# Minibinder design against Rhodotorula Stn1

The target is the CST complex subunit Stn1 N-terminal domain-containing protein from Rhodotorula.

Target sequence: MPLPQGVPTSPAQLCLLSSLPPAHSTQPPRVRLVGRVIAYDPEHALALLADGPHGVVVDLSLVLFHQGPAAPRPKDRLMLTGELVLREAPLPLPEVDSSLPPTSTTSPEVDPRVVLVAERSQQCEELDMERWREAVRAVREHGALARGD

Starting minibinder: MESLSEIINLFERYLDYKEYKGSKEEIEEILREFKEKVKKFKGKIPEVLWELLDLFDEIFDKNN

This is the structural model for those sequences.
Amino acid sequence: MPLPQGVPTSPAQLCLLSSLPPAHSTQPPRVRLVGRVIAYDPEHALALLADGPHGVVVDLSLVLFHQGPAAPRPKDRLMLTGELVLREAPLPLPEVDSSLPPTSTTSPEVDPRVVLVAERSQQCEELDMERWREAVRAVREHGALARGD
Amino acid sequence: MESLSEIINLFERYLDYKEYKGSKEEIEEILREFKEKVKKFKGKIPEVLWELLDLFDEIFDKNN
């Protein structure tokens, strides 16, 4: 079999939900990020992913196609790789599961015109989130300096 | 300074190749180039990338 076109030509950049790169309608950036599922709409395969006060709507259609139809469970910590697409019209946000306690972490800031069209998902419950945030912040800070300005 | 952007790019490419199951030869080449460049670069960024590498390898092994 010739080399399959399975690996994207542009690498996904590591980022935090607190500092997403700008979403784009025609040239969306590819990102790799982590958060917890706090809402899921199975009819549209839309999840709401959060890290503290920051959130993003996730379209899981491709994940379900590539990795099987298992729905994400509430509170699953997922690492997602995909594209940040800017939509013309805002999406209706998935409803937060009423069994979750109403806290600041269940009402994150979400831009309803931004959707992460996820390509791959990994469970990462054992991830140390403070360590993760520190590491990604460092990579982003130095990566920005090195972009050749 | 000129190699830092390349180091980060190599790391991000390594993660994509691992997750999307690129060829073993390409994965090994990317990792070798990454490790070579990291050893030449001193500072906080290389230490963090070593920790992330181990973490991501563990994540991918558990889920695959």

All structures and outcomes here are computational predictions, not laboratory measurements.

## Contacts along binder helices 1 and 3

The first variant, L4Q with N63S, underperforms the starting design in silico. In helix 1, Gln4 keeps leucine's contact with target His142 and adds a hydrogen bond to its backbone. In helix 3, Ser63 still bonds to target Gln122 but loses asparagine's bond to the Gln123 backbone, perhaps because serine is shorter.

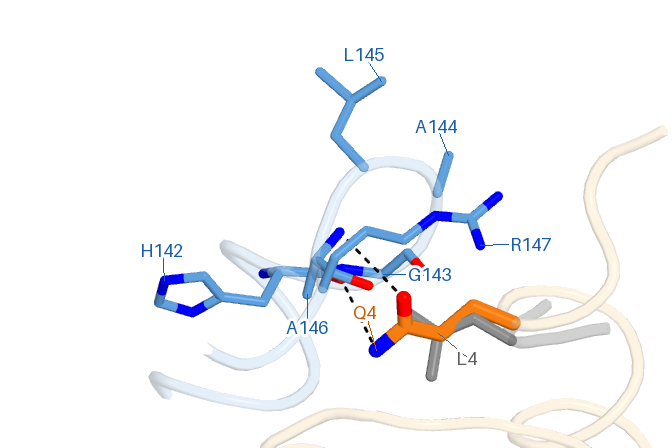
L4Q near target His142, with the old side chain gray, the new one orange and target residues blue. Here and below, any dashes link polar atoms that lie close in one sampled model; the description keeps to bonds found in a majority of the models.

With K44R and F56E, computed binding drops sharply. Neither side chain at binder position 44 holds a lasting contact. Phe56, however, rests against target Arg32, Met79 and Trp132, and glutamate loses all three. Placing a charge beside this largely nonpolar patch is the likely cost.

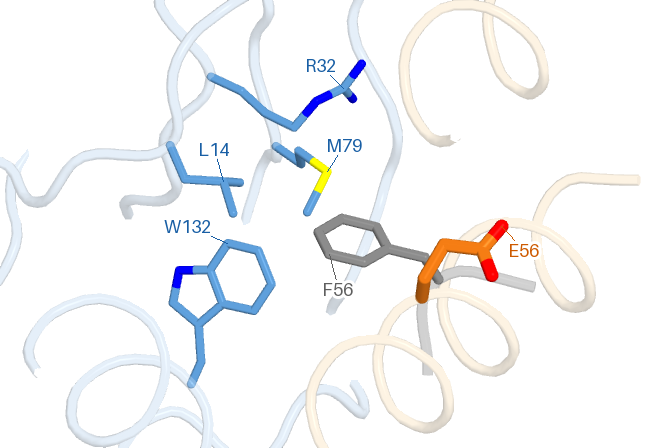
F56E with target Leu14, Arg32, Met79 and Trp132.

R13F with D16T is far inferior by the score. Phe13 spreads arginine's contact with target Pro11 onto Thr9 and Ser10. Binder Asp16 forms salt bridges with target Arg30 and Arg32 and a hydrogen bond to the Ala12 backbone. Neutral threonine keeps none of these, which probably outweighs the wider contact.

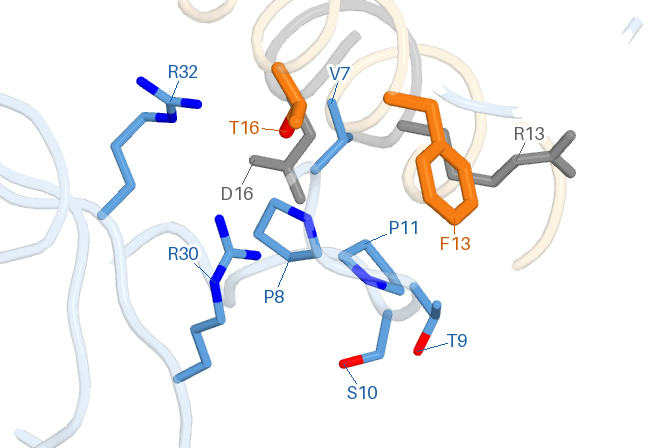
D16T and R13F with target Pro11, Arg30 and Arg32.

Pairing F11R with R13Y underperforms heavily in silico. The original side chains lie against target Leu14 and Pro11, respectively, but the variant cannot be placed reliably on the target. Arginine may suit a leucine neighbor poorly, though there are no dependable contacts to test that idea.

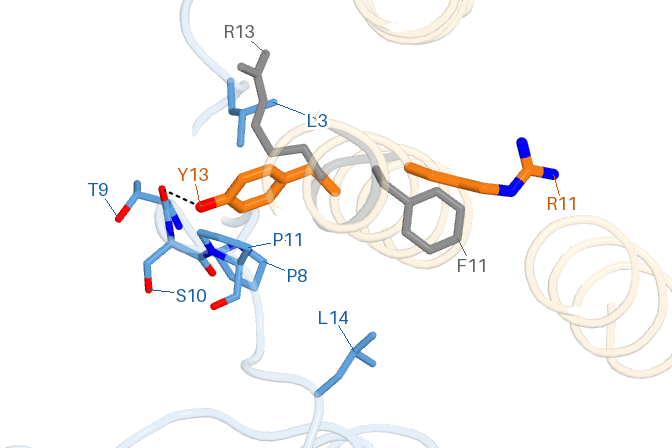
F11R and R13Y with target Pro11 and Leu14.

For I7A with F11L, computed binding goes up, and this becomes the working design. Binder position 7 has no stable target contact before or after, and Leu11 only grazes target Leu14, where phenylalanine sat firmly. Elsewhere, binder Met1 reaches target His142, while binder Asn63 gains contact with Gln123 and loses its hydrogen bond to Gln122. These shifts do not clearly explain the gain.

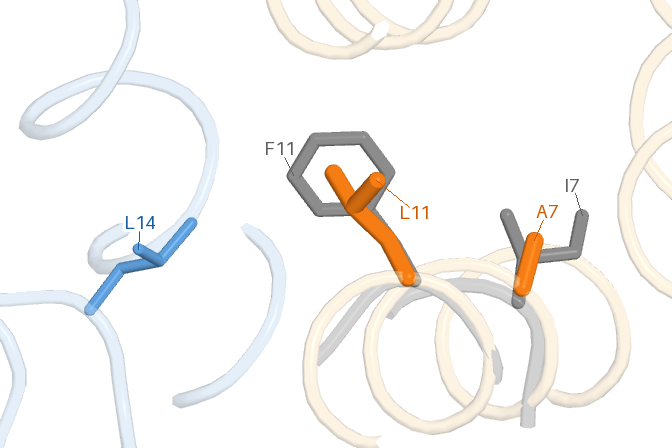
F11L and I7A with target Leu14.

## The target's N-terminal loop, strands and nonpolar patch

E12N with Y20Q is level with the working design by the score and is not kept. Binder Glu12 touches target Gln13 and bonds to the Leu14 backbone, whereas asparagine sits against Pro11 and Ala12. Gln20 gives up tyrosine's broad contact with target Gly6, Val7, Pro8 and Arg120 and its hydrogen bonds to Arg30 and Glu119. The contacts do not show why so much loss is tolerated.

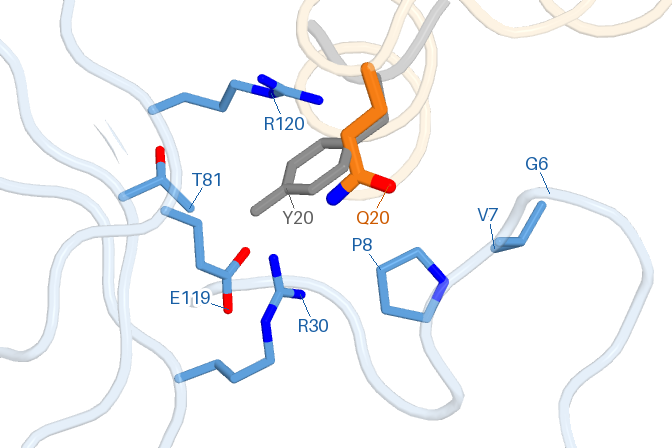
Y20Q with target Val7, Pro8, Arg30, Glu119 and Arg120.

Computed binding holds about steady with V48I and F56L, so neither is carried forward. Ile48 meets target Ala135 just as valine does. Leu56 lets go of target Leu14 and Arg32 but keeps Met79 and Trp132, suggesting that this site needs nonpolar character more than an aromatic ring.

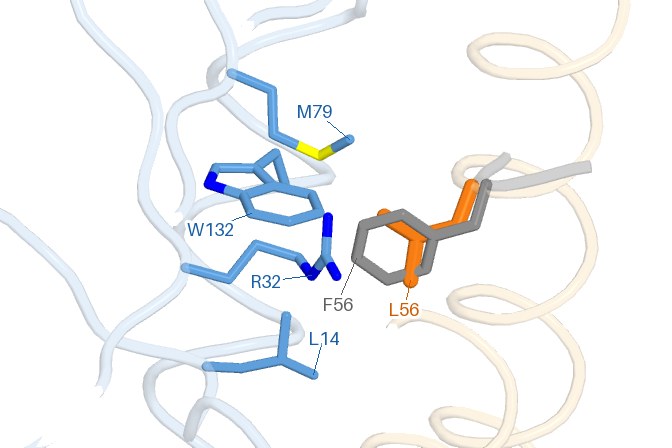
F56L with target Leu14, Arg32, Met79 and Trp132.

The variant carrying R13F and D16F underperforms by a wide margin in silico. Phe13 retains contact with target Pro11. Phe16 lies against target Val7 and Pro8, giving up both arginine salt bridges and the Ala12 backbone bond. Losing aspartate again looks costly, although both replacements at position 16 come with R13F, so its share is not isolated.

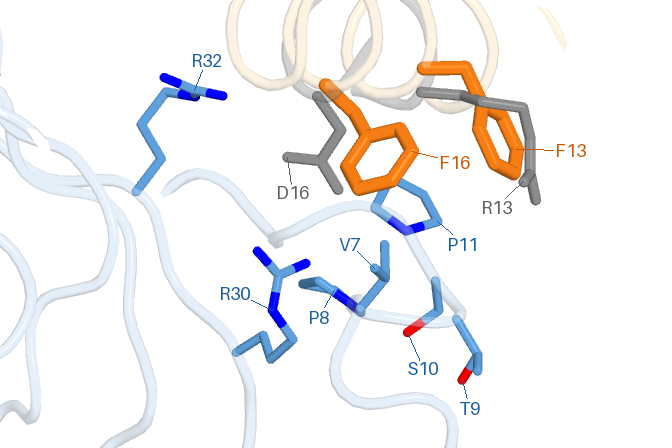
D16F and R13F with target Val7, Pro8, Pro11, Arg30 and Arg32.

Combining E19D and N63M sends computed binding far down. Asp19 preserves glutamate's salt bridge to target Arg32 and hydrogen bond to Thr81, but loses the bond to Gln122. Met63 abandons target Gln122 and Gln123 altogether, and binder Tyr20 loses its bond to target Arg30. Together, these changes plausibly loosen the polar network on the target's strands.

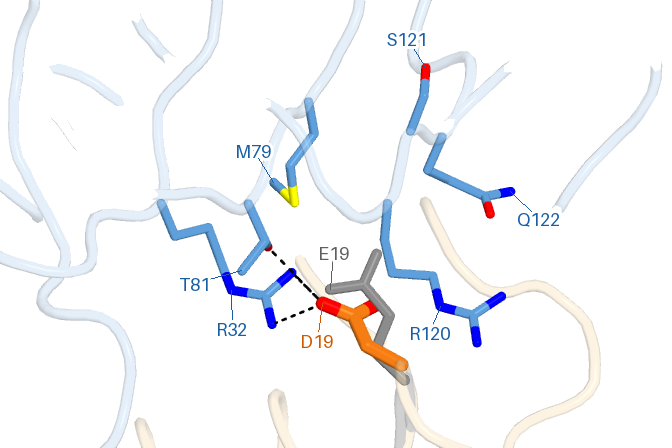
E19D with target Arg32, Thr81, Arg120 and Gln122.

L11M with L15Y is markedly inferior by the score. Met11 loses leucine's faint contact with target Leu14. Binder Leu15 lies along target Arg32 and hydrogen-bonds to it through its own backbone, whereas tyrosine merely brushes that residue. The ring may be too bulky beside an arginine that also serves binder Asp16 and Glu19.

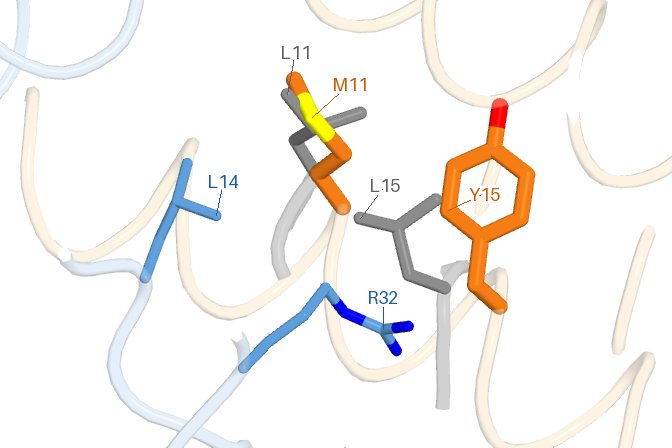
L15Y and L11M with target Leu14 and Arg32.

When E12F joins N63H, computed binding goes down. Phe12 covers target Pro11, Gln13, Leu14 and Val139, but its side chain cannot form glutamate's bond to the Leu14 backbone. His63 has no lasting hold on target Gln122 or Gln123. The added nonpolar contact apparently fails to make up for the lost hydrogen bonds.

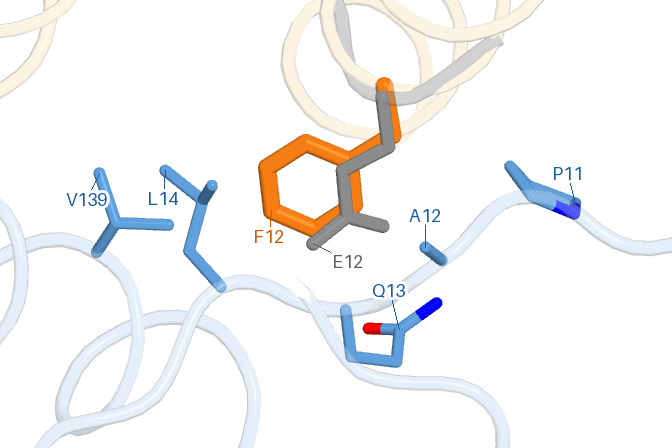
E12F with target Pro11, Gln13, Leu14 and Val139.

E19D together with Y20Q underperforms in silico. This time Asp19 keeps all of glutamate's partners, including target Gln122, while Gln20 only skims target Arg30 and Arg120. Since Y20Q is tolerated alongside E12N, the shorter acid may be the weakness, or shortening both neighbors may be too much.

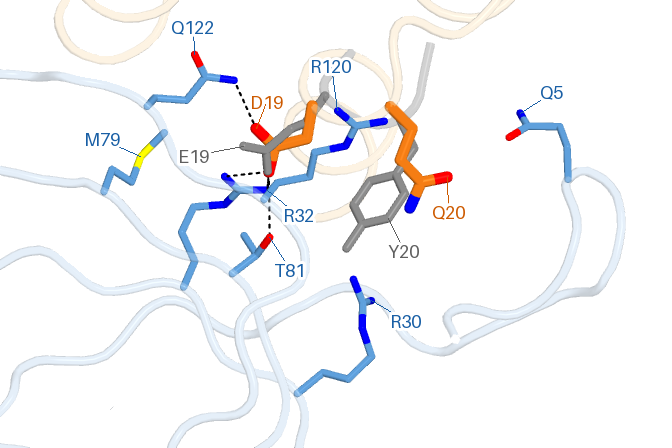
Y20Q and E19D with target Arg30, Arg32, Thr81 and Arg120.

## Around target His142 and the Gln122 strand

By the score, L4T with R13M is inferior. Thr4 still touches target His142 and Met13 still touches target Pro11, so the contacts offer little explanation. Binder Met1 leaves target His142, but it also does so with E12N and Y20Q at no net cost. Threonine's lower helix propensity could contribute.

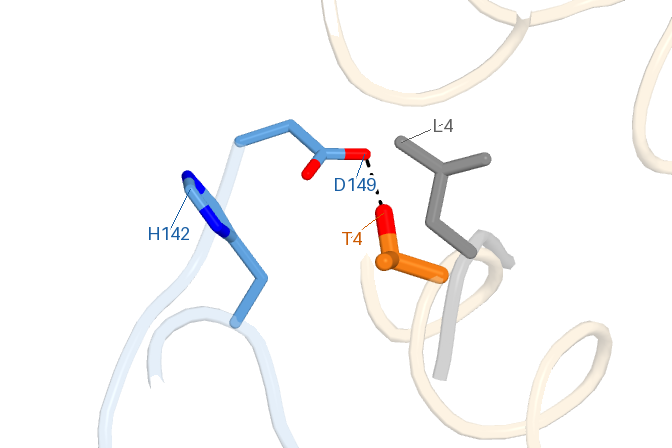
L4T with target His142 and Asp149.

S5A and N63S bring computed binding down. Ala5 loses serine's marginal contacts with target His142 and Ala146. Ser63 bonds to target Gln122 instead of the Gln123 backbone, and binder Glu19 loses its own bond to Gln122. Serine, methionine and histidine at position 63 all give up that backbone bond, suggesting that asparagine's length and amide suit the strand.

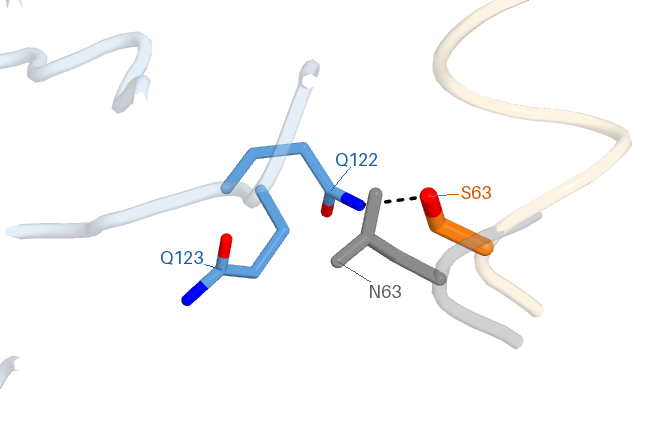
N63S with target Gln122 and Gln123.

The L52F and I59Y variant strongly underperforms in silico. Phe52 keeps leucine's contacts with target Trp132 and Ala135 and adds Leu14. Binder Ile59 nestles against target Met79, Gln122 and Cys124, whereas tyrosine makes only glancing contact with Gln122, Glu126 and Leu127. Binder Glu19 also loses its bond to target Thr81, so the larger rings may be displacing the helices.

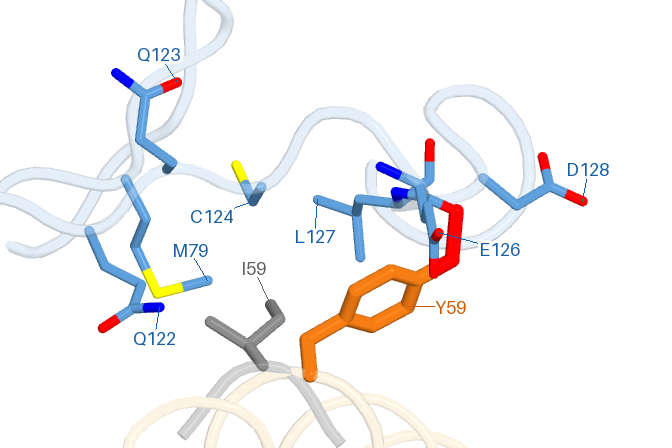
I59Y with target Met79, Gln122, Cys124, Glu126 and Leu127.

## The target loops around Leu14 and Glu126

E12Q with K62M leaves computed binding essentially unchanged, and the working design stays. Gln12 preserves the bond to the target Leu14 backbone and adds nonpolar contact with that residue. Met62 trades lysine's salt bridge to target Glu126 for simple contact, while binder Glu58 no longer sits near that like charge. The effects may be small or may cancel.

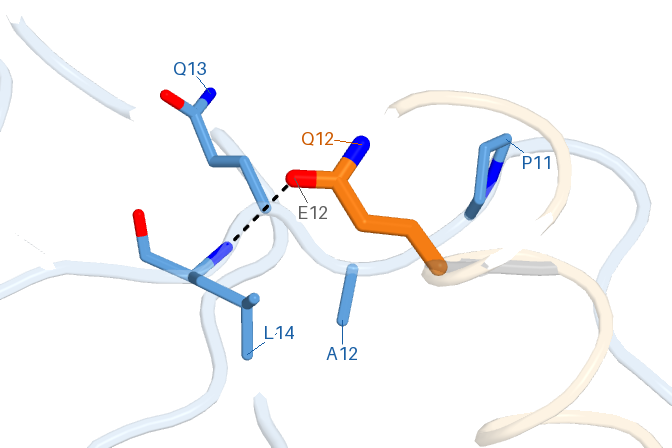
E12Q with target Pro11, Ala12, Gln13 and Leu14.

In silico, R13E with Y17F performs on a par with the working design and is set aside. Glu13 has a weaker contact with target Pro11 than arginine, and Phe17 meets target Val7 as tyrosine does. Neither the positive charge nor the hydroxyl appears essential beside these nonpolar loop residues.

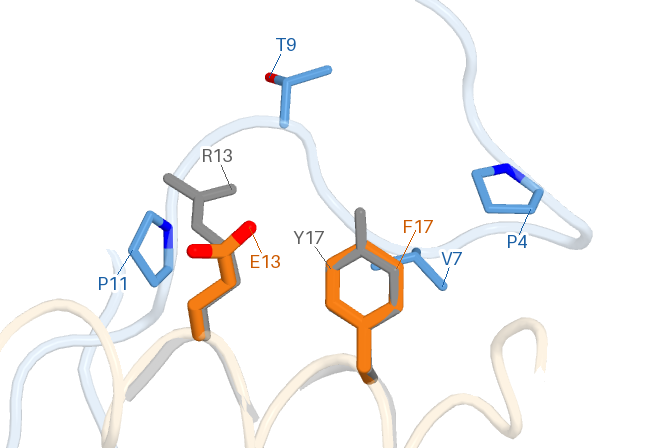
Y17F and R13E with target Val7 and Pro11.

E12Q paired with F56V is superior by the score and becomes the working design. Gln12 touches target Ala12, Gln13 and Leu14 and keeps the backbone bond. Val56 gives up phenylalanine's contacts with target Leu14 and Arg32 but holds Met79 and Trp132. Binder Leu15, Leu52 and Ile59 newly reach target Leu14, Val139 and Leu127, respectively, while binder Ile45 leaves target Ala138 and His142. Valine may let the helices settle closer, though neither replacement is tested alone.

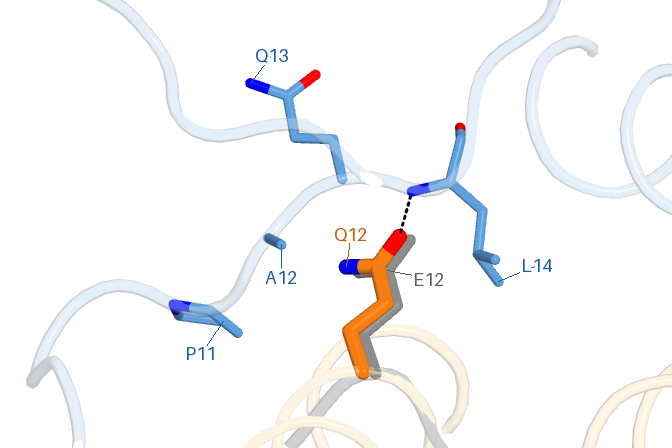
E12Q with target Pro11, Ala12, Gln13 and Leu14.

## What the predictions favor

The best design overall carries I7A, F11L, E12Q and F56V. It is far superior to the starting design by the score, and its interface is predicted with confidence.

Final sequence: MESLSEAINLLQRYLDYKEYKGSKEEIEEILREFKEKVKKFKGKIPEVLWELLDLVDEIFDKNN

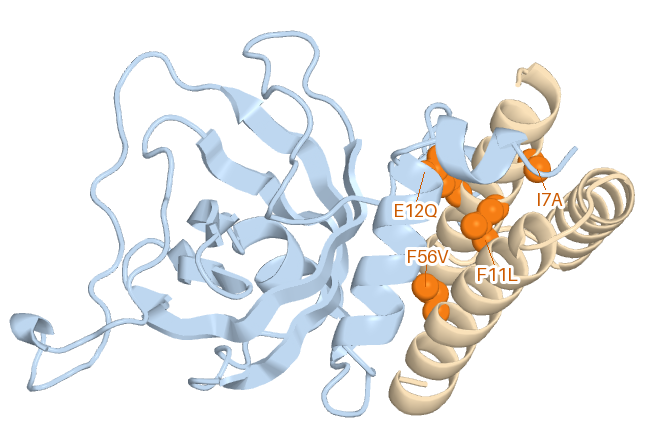
The whole final complex, with the target pale blue, the binder pale orange and side chains that differ from the start as orange spheres.

On helix 1, the predictions favor acidic side chains facing target Arg30 and Arg32: aspartate at binder position 16 and glutamate at 19, with leucine at 15 alongside. Leucine at 11 and glutamine at 12 suit the loop around target Leu14. Binder Tyr20 makes broad contact but can be replaced in at least one setting, and positions 13 and 17 allow some variation.

On helix 3, they favor aliphatic residues, with binder Leu52, Leu55, Val56 and Ile59 covering target Met79, Leu127 and Trp132. Asparagine at 63 ties the helix to the target Gln123 backbone. Binder Ile8 and Val48 add nonpolar contact with target Val139 and Ala135, and binder Glu51 pairs with target Arg131.

Because the replacements come in pairs, individual penalties remain inferences. The predictions argue against charge at binder positions 11 and 56, large rings at 15 and 59, removing the acid at 16, shortening the one at 19, and replacing Asn63.